The starting design is a nanobody against LrpB, an HTH-type transcriptional regulator from Bacillota.

Target sequence: MFDEADLRIVKLLQENSRMSWKEIGEHVHLTGQAVGNRIRRLEEAGVIEQYTVALNEAKLGRTVTAFITVLMKSANHTAFQAFIEKEEIIAEAHRISGDGCYFLKAHTTSLEELDALLNRILKHGNYRVSLSIGKLKPSFP

Starting nanobody: QVQLVESGGGLVQAEGSLRLSCLVSGDISNVILIGWYRQAPGKQREFVARIDYEDKINYADSVRGRFTISKDNSKKTLYLQMGSLQPEDTAVYYCRLLAQQPYWGQGTQVTVSS

In silico complex, binder last:
């Protein structure tokens, strides 16, 4: 069971995960050690899965963002999942409801690179693709 | 739903010219790319030229300077003007449109004799 302070700690970490326990404690009216104990519990419970960074893909040259729905026509999900694992330009992949459906997000440096990825996907299933024309809401602060 | 019909292929002498046409019919929305590919006997299909949704044009290195891609939106037609043709340009030429999914024409044969 997580209380209001636990949820406020999580919110602060989502905004700045480099915030010290002492700083967090000043915001939630706890000592740094109490914050640390709560954070460890959140990590042990799997509420906090990992610490990582968010990137501006466009500034790294990956200016094309695409969303791809894939409909498998064969039962060979194992081969497609292995393909997804190897493709570094696929940033997210979900098995979605429906028979043989996947939802992918990719960042590419060009439309040529996107088209090449789509052709490789076509070996596994049919696809529908949409380009992201503008990001209206960040994933998380 | 979308159909692509190529025309204008044929037999031409080396250094000659041909103009290919691709008539686009059906409901076109959210087009990402439209262009030309070719496949020579015994080879994989290869990119020739494309126009993207921002009207940027790109050519394969092997045809740059010799081929010109264009479109006429009022006629819903894509063109490929091919000049300085060489025997290596002999192939079936395909029109391709990528929207939410890919569409291909049936292809038109271009044969360049020496």
């Amino acid at each position: 069971m997580f209380d209001e302070a636990d949820l406020r700690i999580v919110k602060l970490l989502q905004e700045n995960s480099r915030m010290s326990w002492k700083e967090i404690g000043e915001h939630v009216h706890l000592t740094g050690q109490a914050v640390g104990n709560r954070i460890r519990r959140l990590e042990e419970a799997g509420v906090i899965e990992q610490y990582t960074v968010a990137l501006n893909e466009a500034k790294l040259g990956r200016t094309v963002t695409a969303f791809i729905t894939v409909l498998m026509k064969s039962a060979n999900h194992t081969a497609f999942q292995a393909f997804i694992e190897k493709e570094e330009i696929i940033a997210e992949a979900h098995r979605i409801s429906g028979d043989g459906c996947y939802f992918l997000k990719a960042h590419t440096t060009s439309l040529e690179e996107l088209d090449a990825l789509l052709n490789r996907i076509l070996k596994h299933g049919n696809y529908r693709v949409s380009l992201s024309i503008g990001k209206l809401k960040p994933s998380f602060p | 739903q979308v159909q692509l019909v190529e025309s204008g292929g044929g037999l031409v002498q080396a250094e000659g010219s041909l103009r290919l046409s691709c008539l686009v019919s059906g409901d076109i929305s959210n087009v990402i790319l439209i262009g030309w590919y070719r496949q020579a006997p015994g080879k994989q299909r290869e990119f020739v030229a494309r126009i993207d949704y921002e009207d940027k044009i790109n050519y394969a290195d092997s045809v740059r300077g010799r081929f010109t891609i264009s479109k006429d939106n009022s006629k819903k037609t894509l063109y490929l003007q091919m000049g300085s043709l060489q025997p290596e340009d002999t192939a079936v030429y395909y029109c391709r449109l990528l929207a939410q999914q890919p569409y291909w024409g049936q292809g038109t044969q271009v044969t360049v004799s020496s």

The nanobody sits across a target helix and a neighbouring strand. Its I32, L33, D52 and Y53 gather around target L111, while R50 and R96 form salt bridges with the helix's E112 and D115. CDR3 follows the strand, pairing backbones with target V129. Numbering is sequential along each chain, not an antibody scheme; every residue cited from 111 upward is the target's, and the rest are the binder's. All structures and outcomes here come from computation, not experiment. Each mutant is built on the incumbent, the best design so far.

Problem. In CDR2, R50 pairs with target E112, and Y53 rests against L111 and L131. What does R50Y/Y53H do?

Solution. It is predicted to be deleterious, so the starting design stays. Y50 touches L111 and hydrogen-bonds to E112, but the salt bridge is gone. H53 keeps only L131, and binder L33 loses its packing. Lost charge pairing and looser packing may both contribute.

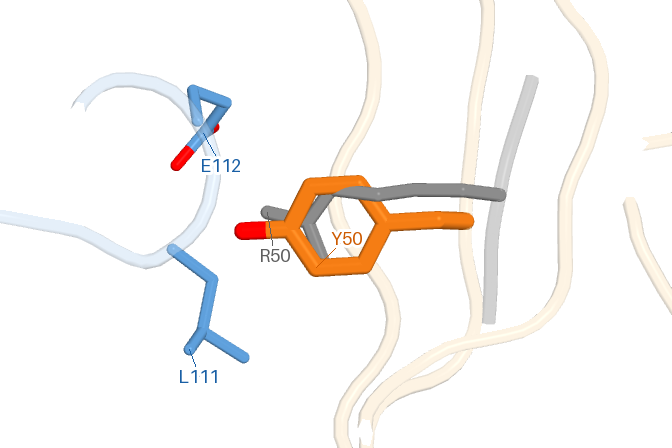
R50Y beside target L111 and E112, with the old side chain gray, the new one orange and target residues blue. These views use one predicted model apiece and draw its polar contacts as dashes; the text follows the consensus of the predictions, so the two can differ.

Problem. K56 in CDR2 has no stable contact, while Q100 in CDR3 hydrogen-bonds to target R128 and the V129 backbone. How does K56R/Q100S fare?

Solution. The pair is predicted to be neutral and is not kept. R56 only grazes L111. Serine preserves both hydrogen bonds, suggesting that they do not need glutamine's length.

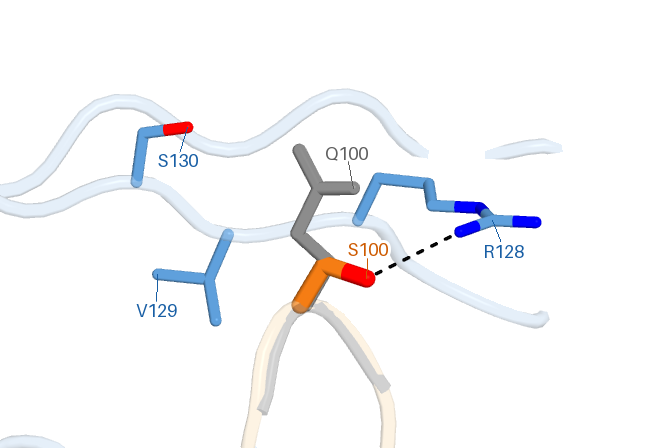
Q100S with target R128, V129 and S130.

Problem. In CDR3, R96 forms a salt bridge with target D115, and Q101 brushes Y127. What follows from R96L/Q101H?

Solution. By the model, this mutant is far less likely to bind, and it is dropped. It cannot be placed reliably on the target. Leucine cannot balance D115's charge, a plausible cause, though Q101H may contribute.

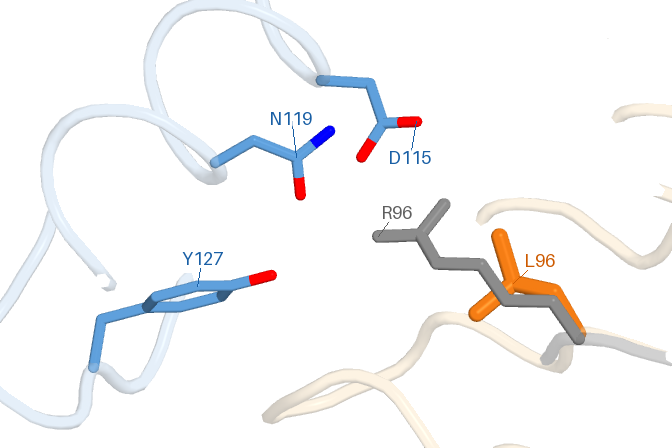
R96L laid onto the earlier design's pose, near target D115, N119 and Y127.

Problem. N58 in CDR2 just reaches target E112, and Q100 bonds to R128 and V129. What is the effect of N58K/Q100S?

Solution. It is predicted to be beneficial and becomes the incumbent. K58 lies against E112 in a salt bridge, and S100 retains both bonds. Binder Y37 loses a hydrogen bond to D115, and R50 keeps its bridge but no longer packs against E112. The added charge pair is the likeliest explanation, although N58K is not tested alone.

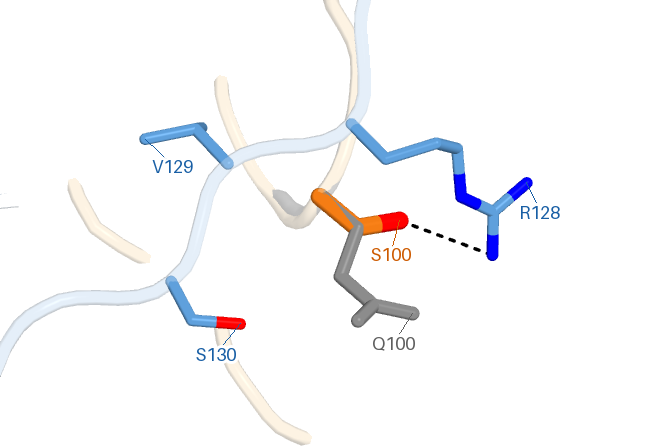
Q100S alongside target R128, V129 and S130.

Problem. In CDR3, L98 sits against target L118 and Y127, and Q101 now hydrogen-bonds to R128. How does L98F/Q101V compare?

Solution. The model makes it less likely to bind, so the incumbent stands. F98 contacts L114, D115, L118 and V129 but leaves Y127, V101 touches R128 without a hydrogen bond, and binder L33 loses its packing. The larger ring may disturb the neighbouring fit.

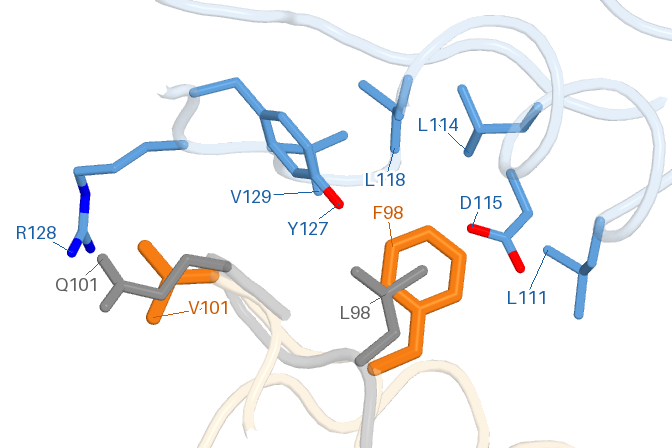
L98F/Q101V among target L114, D115, L118, Y127, R128 and V129.

Problem. R50 bridges to target E112, and D52, also in CDR2, leans on L111. What happens with R50F/D52A?

Solution. The change is predicted to be strongly deleterious and is discarded. No dependable binding mode emerges. Phenylalanine removes a charge and alanine offers L111 less surface, so either could be responsible.

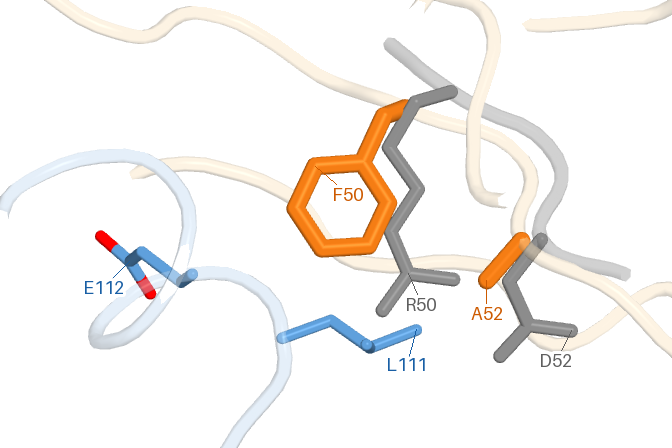
R50F/D52A beside target L111 and E112.

Problem. Y53 covers target L111 and L131, K58 pairs with E112, and S100 bonds to R128 and V129. What does Y53M/K58R/S100W do?

Solution. Binding is much less likely, by the model, and the incumbent remains. The mutant's placement is uncertain. Arginine preserves the charge, so suspicion falls on the lost tyrosine ring or tryptophan's bulk beside the strand, but no mutation is isolated.

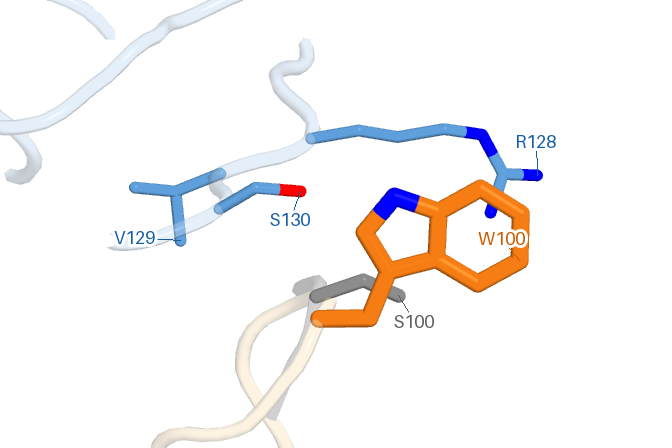
S100W with target R128, V129 and S130.

Problem. I32 in CDR1 nestles against target L111 and L131, while R50 pairs with E112. How does I32T/R50Y fare?

Solution. It is predicted to be severely deleterious and is set aside. No convincing complex forms in the model. The earlier mutant with R50Y still docked, which hints that a smaller, polar threonine suits the two leucines poorly.

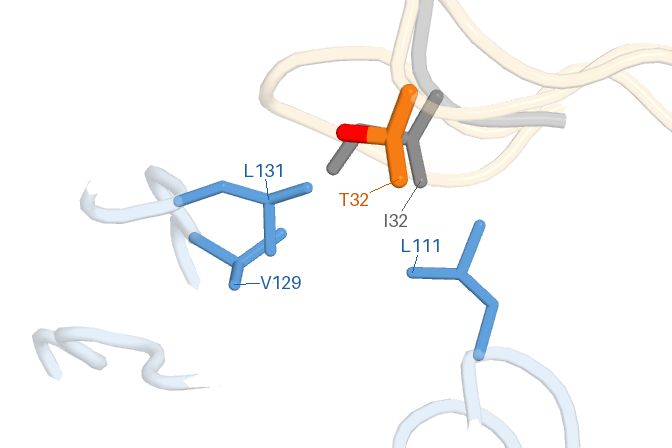
I32T near target L111, V129 and L131.

Problem. Y53 contacts target L111 and L131, L98 contacts L118 and Y127, and P102 in CDR3 also meets Y127. What comes of Y53V/L98P/P102Q?

Solution. The model rates it far less likely to bind, and it is not kept. Its orientation is unresolved. Valine shortens one hydrophobic contact and proline at 98 may distort CDR3, but the three effects cannot be separated.

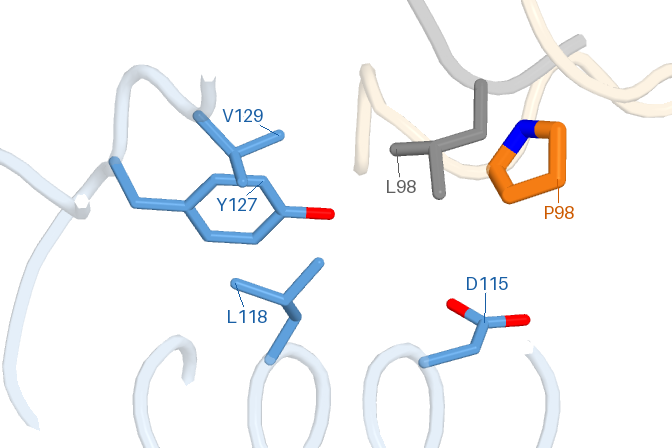
L98P laid onto the earlier design's pose, with target D115, L118, Y127 and V129.

Problem. L33 in CDR1 touches target L111 and D115, K58 bridges to E112, and S100 bonds to R128 and V129. What about L33I/K58A/S100D?

Solution. This combination is predicted to be deleterious, leaving the incumbent in place. D100 gains a salt bridge with R128 and keeps the backbone bond, while binder R50 and Q101 gain packing. However, A58 loses E112 and I33 loses D115. The losses on the helix apparently outweigh the gains.

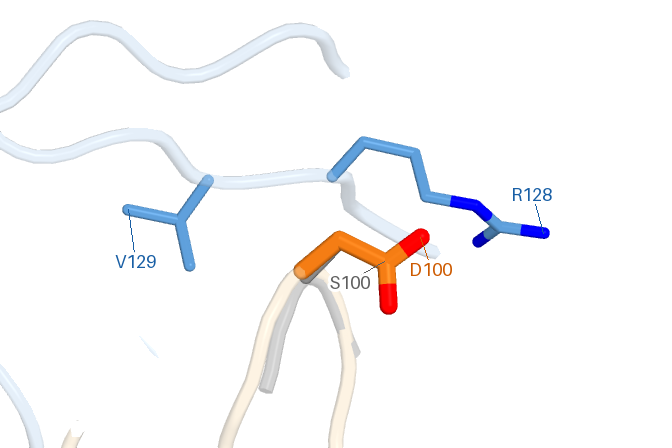
S100D beside target R128 and V129.

Problem. I32 lies against target L111 and L131, and R96 pairs with D115. What does I32S/R96Q do?

Solution. By the model, the mutant is much less likely to bind, so it is dropped. It finds no reliable position. Serine offers little nonpolar surface and glutamine has no charge, so two anchors are probably weakened together.

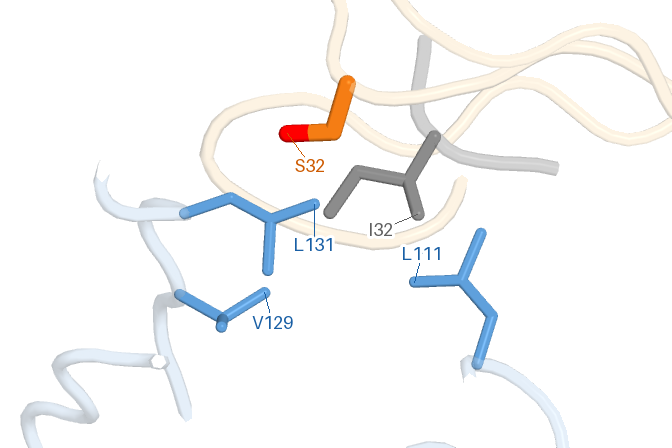
I32S with target L111, V129 and L131.

Problem. E54 in CDR2 makes no lasting contact, and P102 rests on target Y127. How does E54L/P102Q compare?

Solution. It is more likely to bind, by the model, and both mutations are carried forward. L54 still has no steady partner, Q102 only skims N119, L122 and Y127, and binder L33 loses contact with D115. These contacts do not explain the gain.

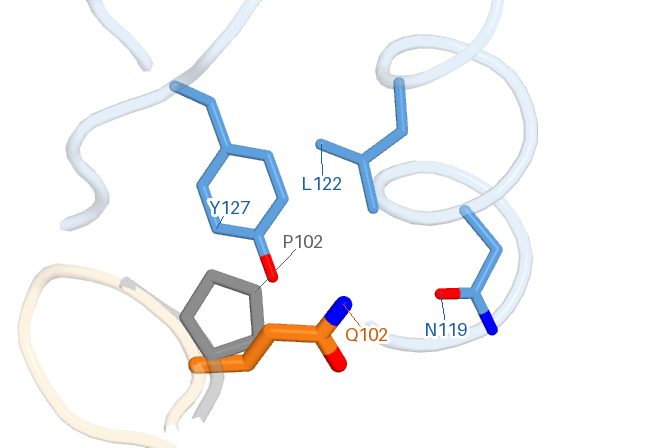
P102Q near target N119, L122 and Y127.

Problem. L33 now packs against only target L111, while K56 and I57 in CDR2 have no stable contacts. What follows from L33F/K56R/I57L?

Solution. The trio is predicted to be beneficial and becomes the incumbent. F33 spans L111 and D115, and binder I32 gains V129. R56 grazes L111, and L57 has no steady contact. The ring may fill the space against the helix better, though credit belongs to the set.

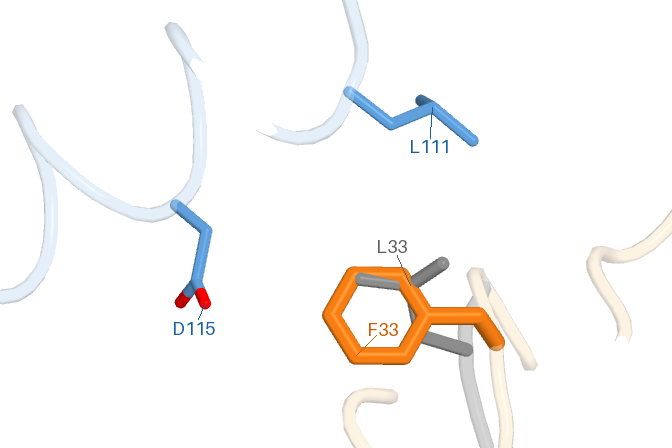
L33F beside target L111 and D115.

Problem. F33 lies over target L111 and D115, and Y53 over L111 and L131. What is the effect of F33K/Y53L?

Solution. A strongly deleterious effect is predicted, and the incumbent holds. No trustworthy arrangement is found. Lysine could in principle pair with D115, but removing both rings probably costs too much packing around L111.

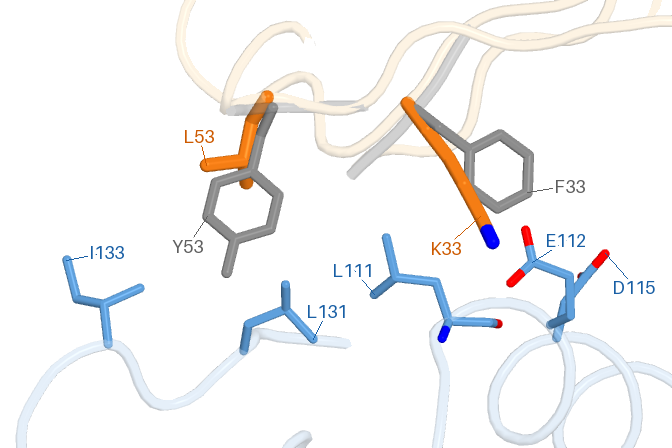
F33K/Y53L laid onto the earlier design's pose, with target L111, E112, D115, L131 and I133.

Problem. D52 leans on target L111, R56 brushes the same residue, and A99 in CDR3 just reaches V129. How does D52G/R56W/A99T fare?

Solution. It is far less likely to bind, by the model, and is discarded. G52 hardly reaches L111, W56 has no stable contact, T99 still only skims V129, and binder I32 loses L111. Glycine may loosen CDR2 and the packing around that leucine.

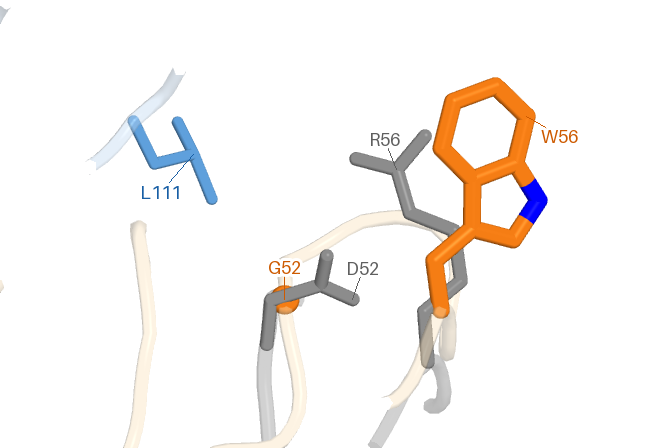
D52G/R56W near target L111.

Problem. I32 contacts target L111, V129 and L131, F33 contacts L111 and D115, and R50 bridges to E112. What does I32K/F33L/R50L do?

Solution. It is predicted to be highly deleterious and is not kept. The model cannot settle on a placement. Leucine at 33 served in earlier incumbents, so the likelier causes are a charge in the hydrophobic patch and the removal of R50's charge.

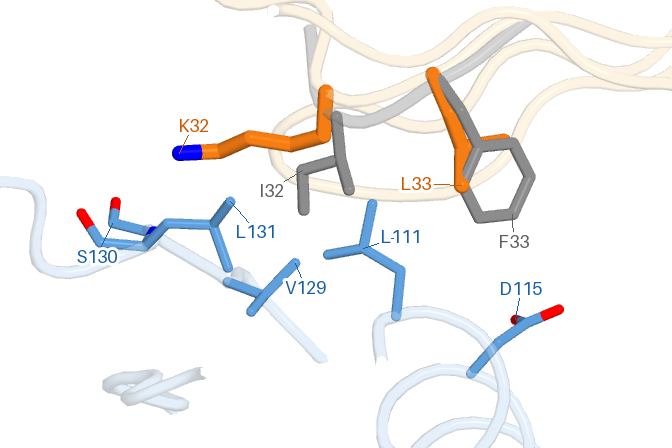
I32K/F33L laid onto the earlier design's pose, with target L111, D115, V129, S130 and L131.

Problem. I32 sits among target L111, V129 and L131, and A99 lightly touches V129. What happens with I32L/A99V?

Solution. Binding becomes far less likely, by the model, and the incumbent stays. No reliable complex is obtained. Both residues remain hydrophobic, so shape may matter here: leucine branches differently, and valine may crowd the strand.

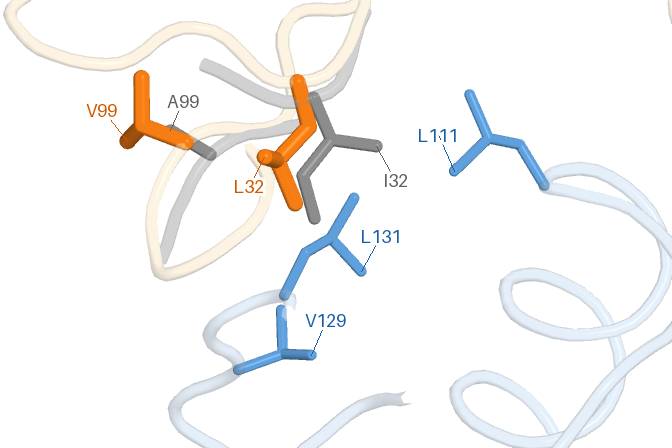
I32L/A99V with target L111, V129 and L131.

The best design overall carries L33F/E54L/K56R/I57L/N58K/Q100S/P102Q. By the model it is far more likely to bind than the start, with moderate confidence in its predicted interface.

Final sequence: QVQLVESGGGLVQAEGSLRLSCLVSGDISNVIFIGWYRQAPGKQREFVARIDYLDRLKYADSVRGRFTISKDNSKKTLYLQMGSLQPEDTAVYYCRLLASQQYWGQGTQVTVSS

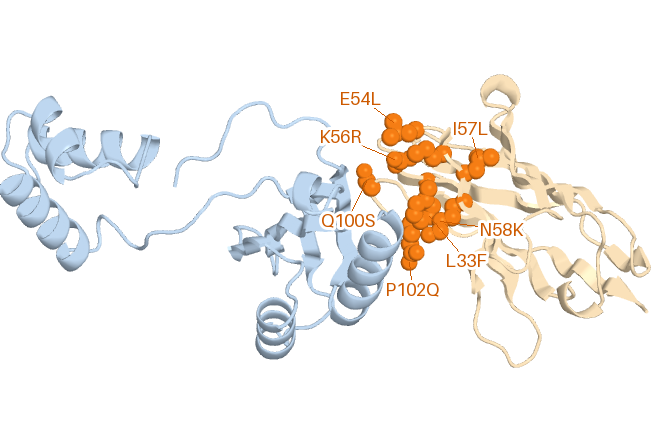
The final complex, with the target pale blue, the binder pale orange and side chains that differ from the start as orange spheres.

Against this target, the predictions favor a closely fitted hydrophobic cover for L111, V129 and L131: isoleucine at binder position 32, phenylalanine at 33 (leucine is workable) and tyrosine at 53, with D52 alongside. They also favor positive side chains facing the acidic helix, R50 and K58 for target E112 and R96 for D115. In CDR3 they favor leucine at 98 against L118 and Y127, a small residue at 99, and serine or glutamine at 100, whose backbone pairs with V129.

They disfavor removing those positive charges, replacing I32 even with leucine, shrinking D52, giving up Y53, putting lysine at 33, and introducing proline or extra bulk at 98 to 100. Because every mutant combines several mutations, each single-position preference remains an inference.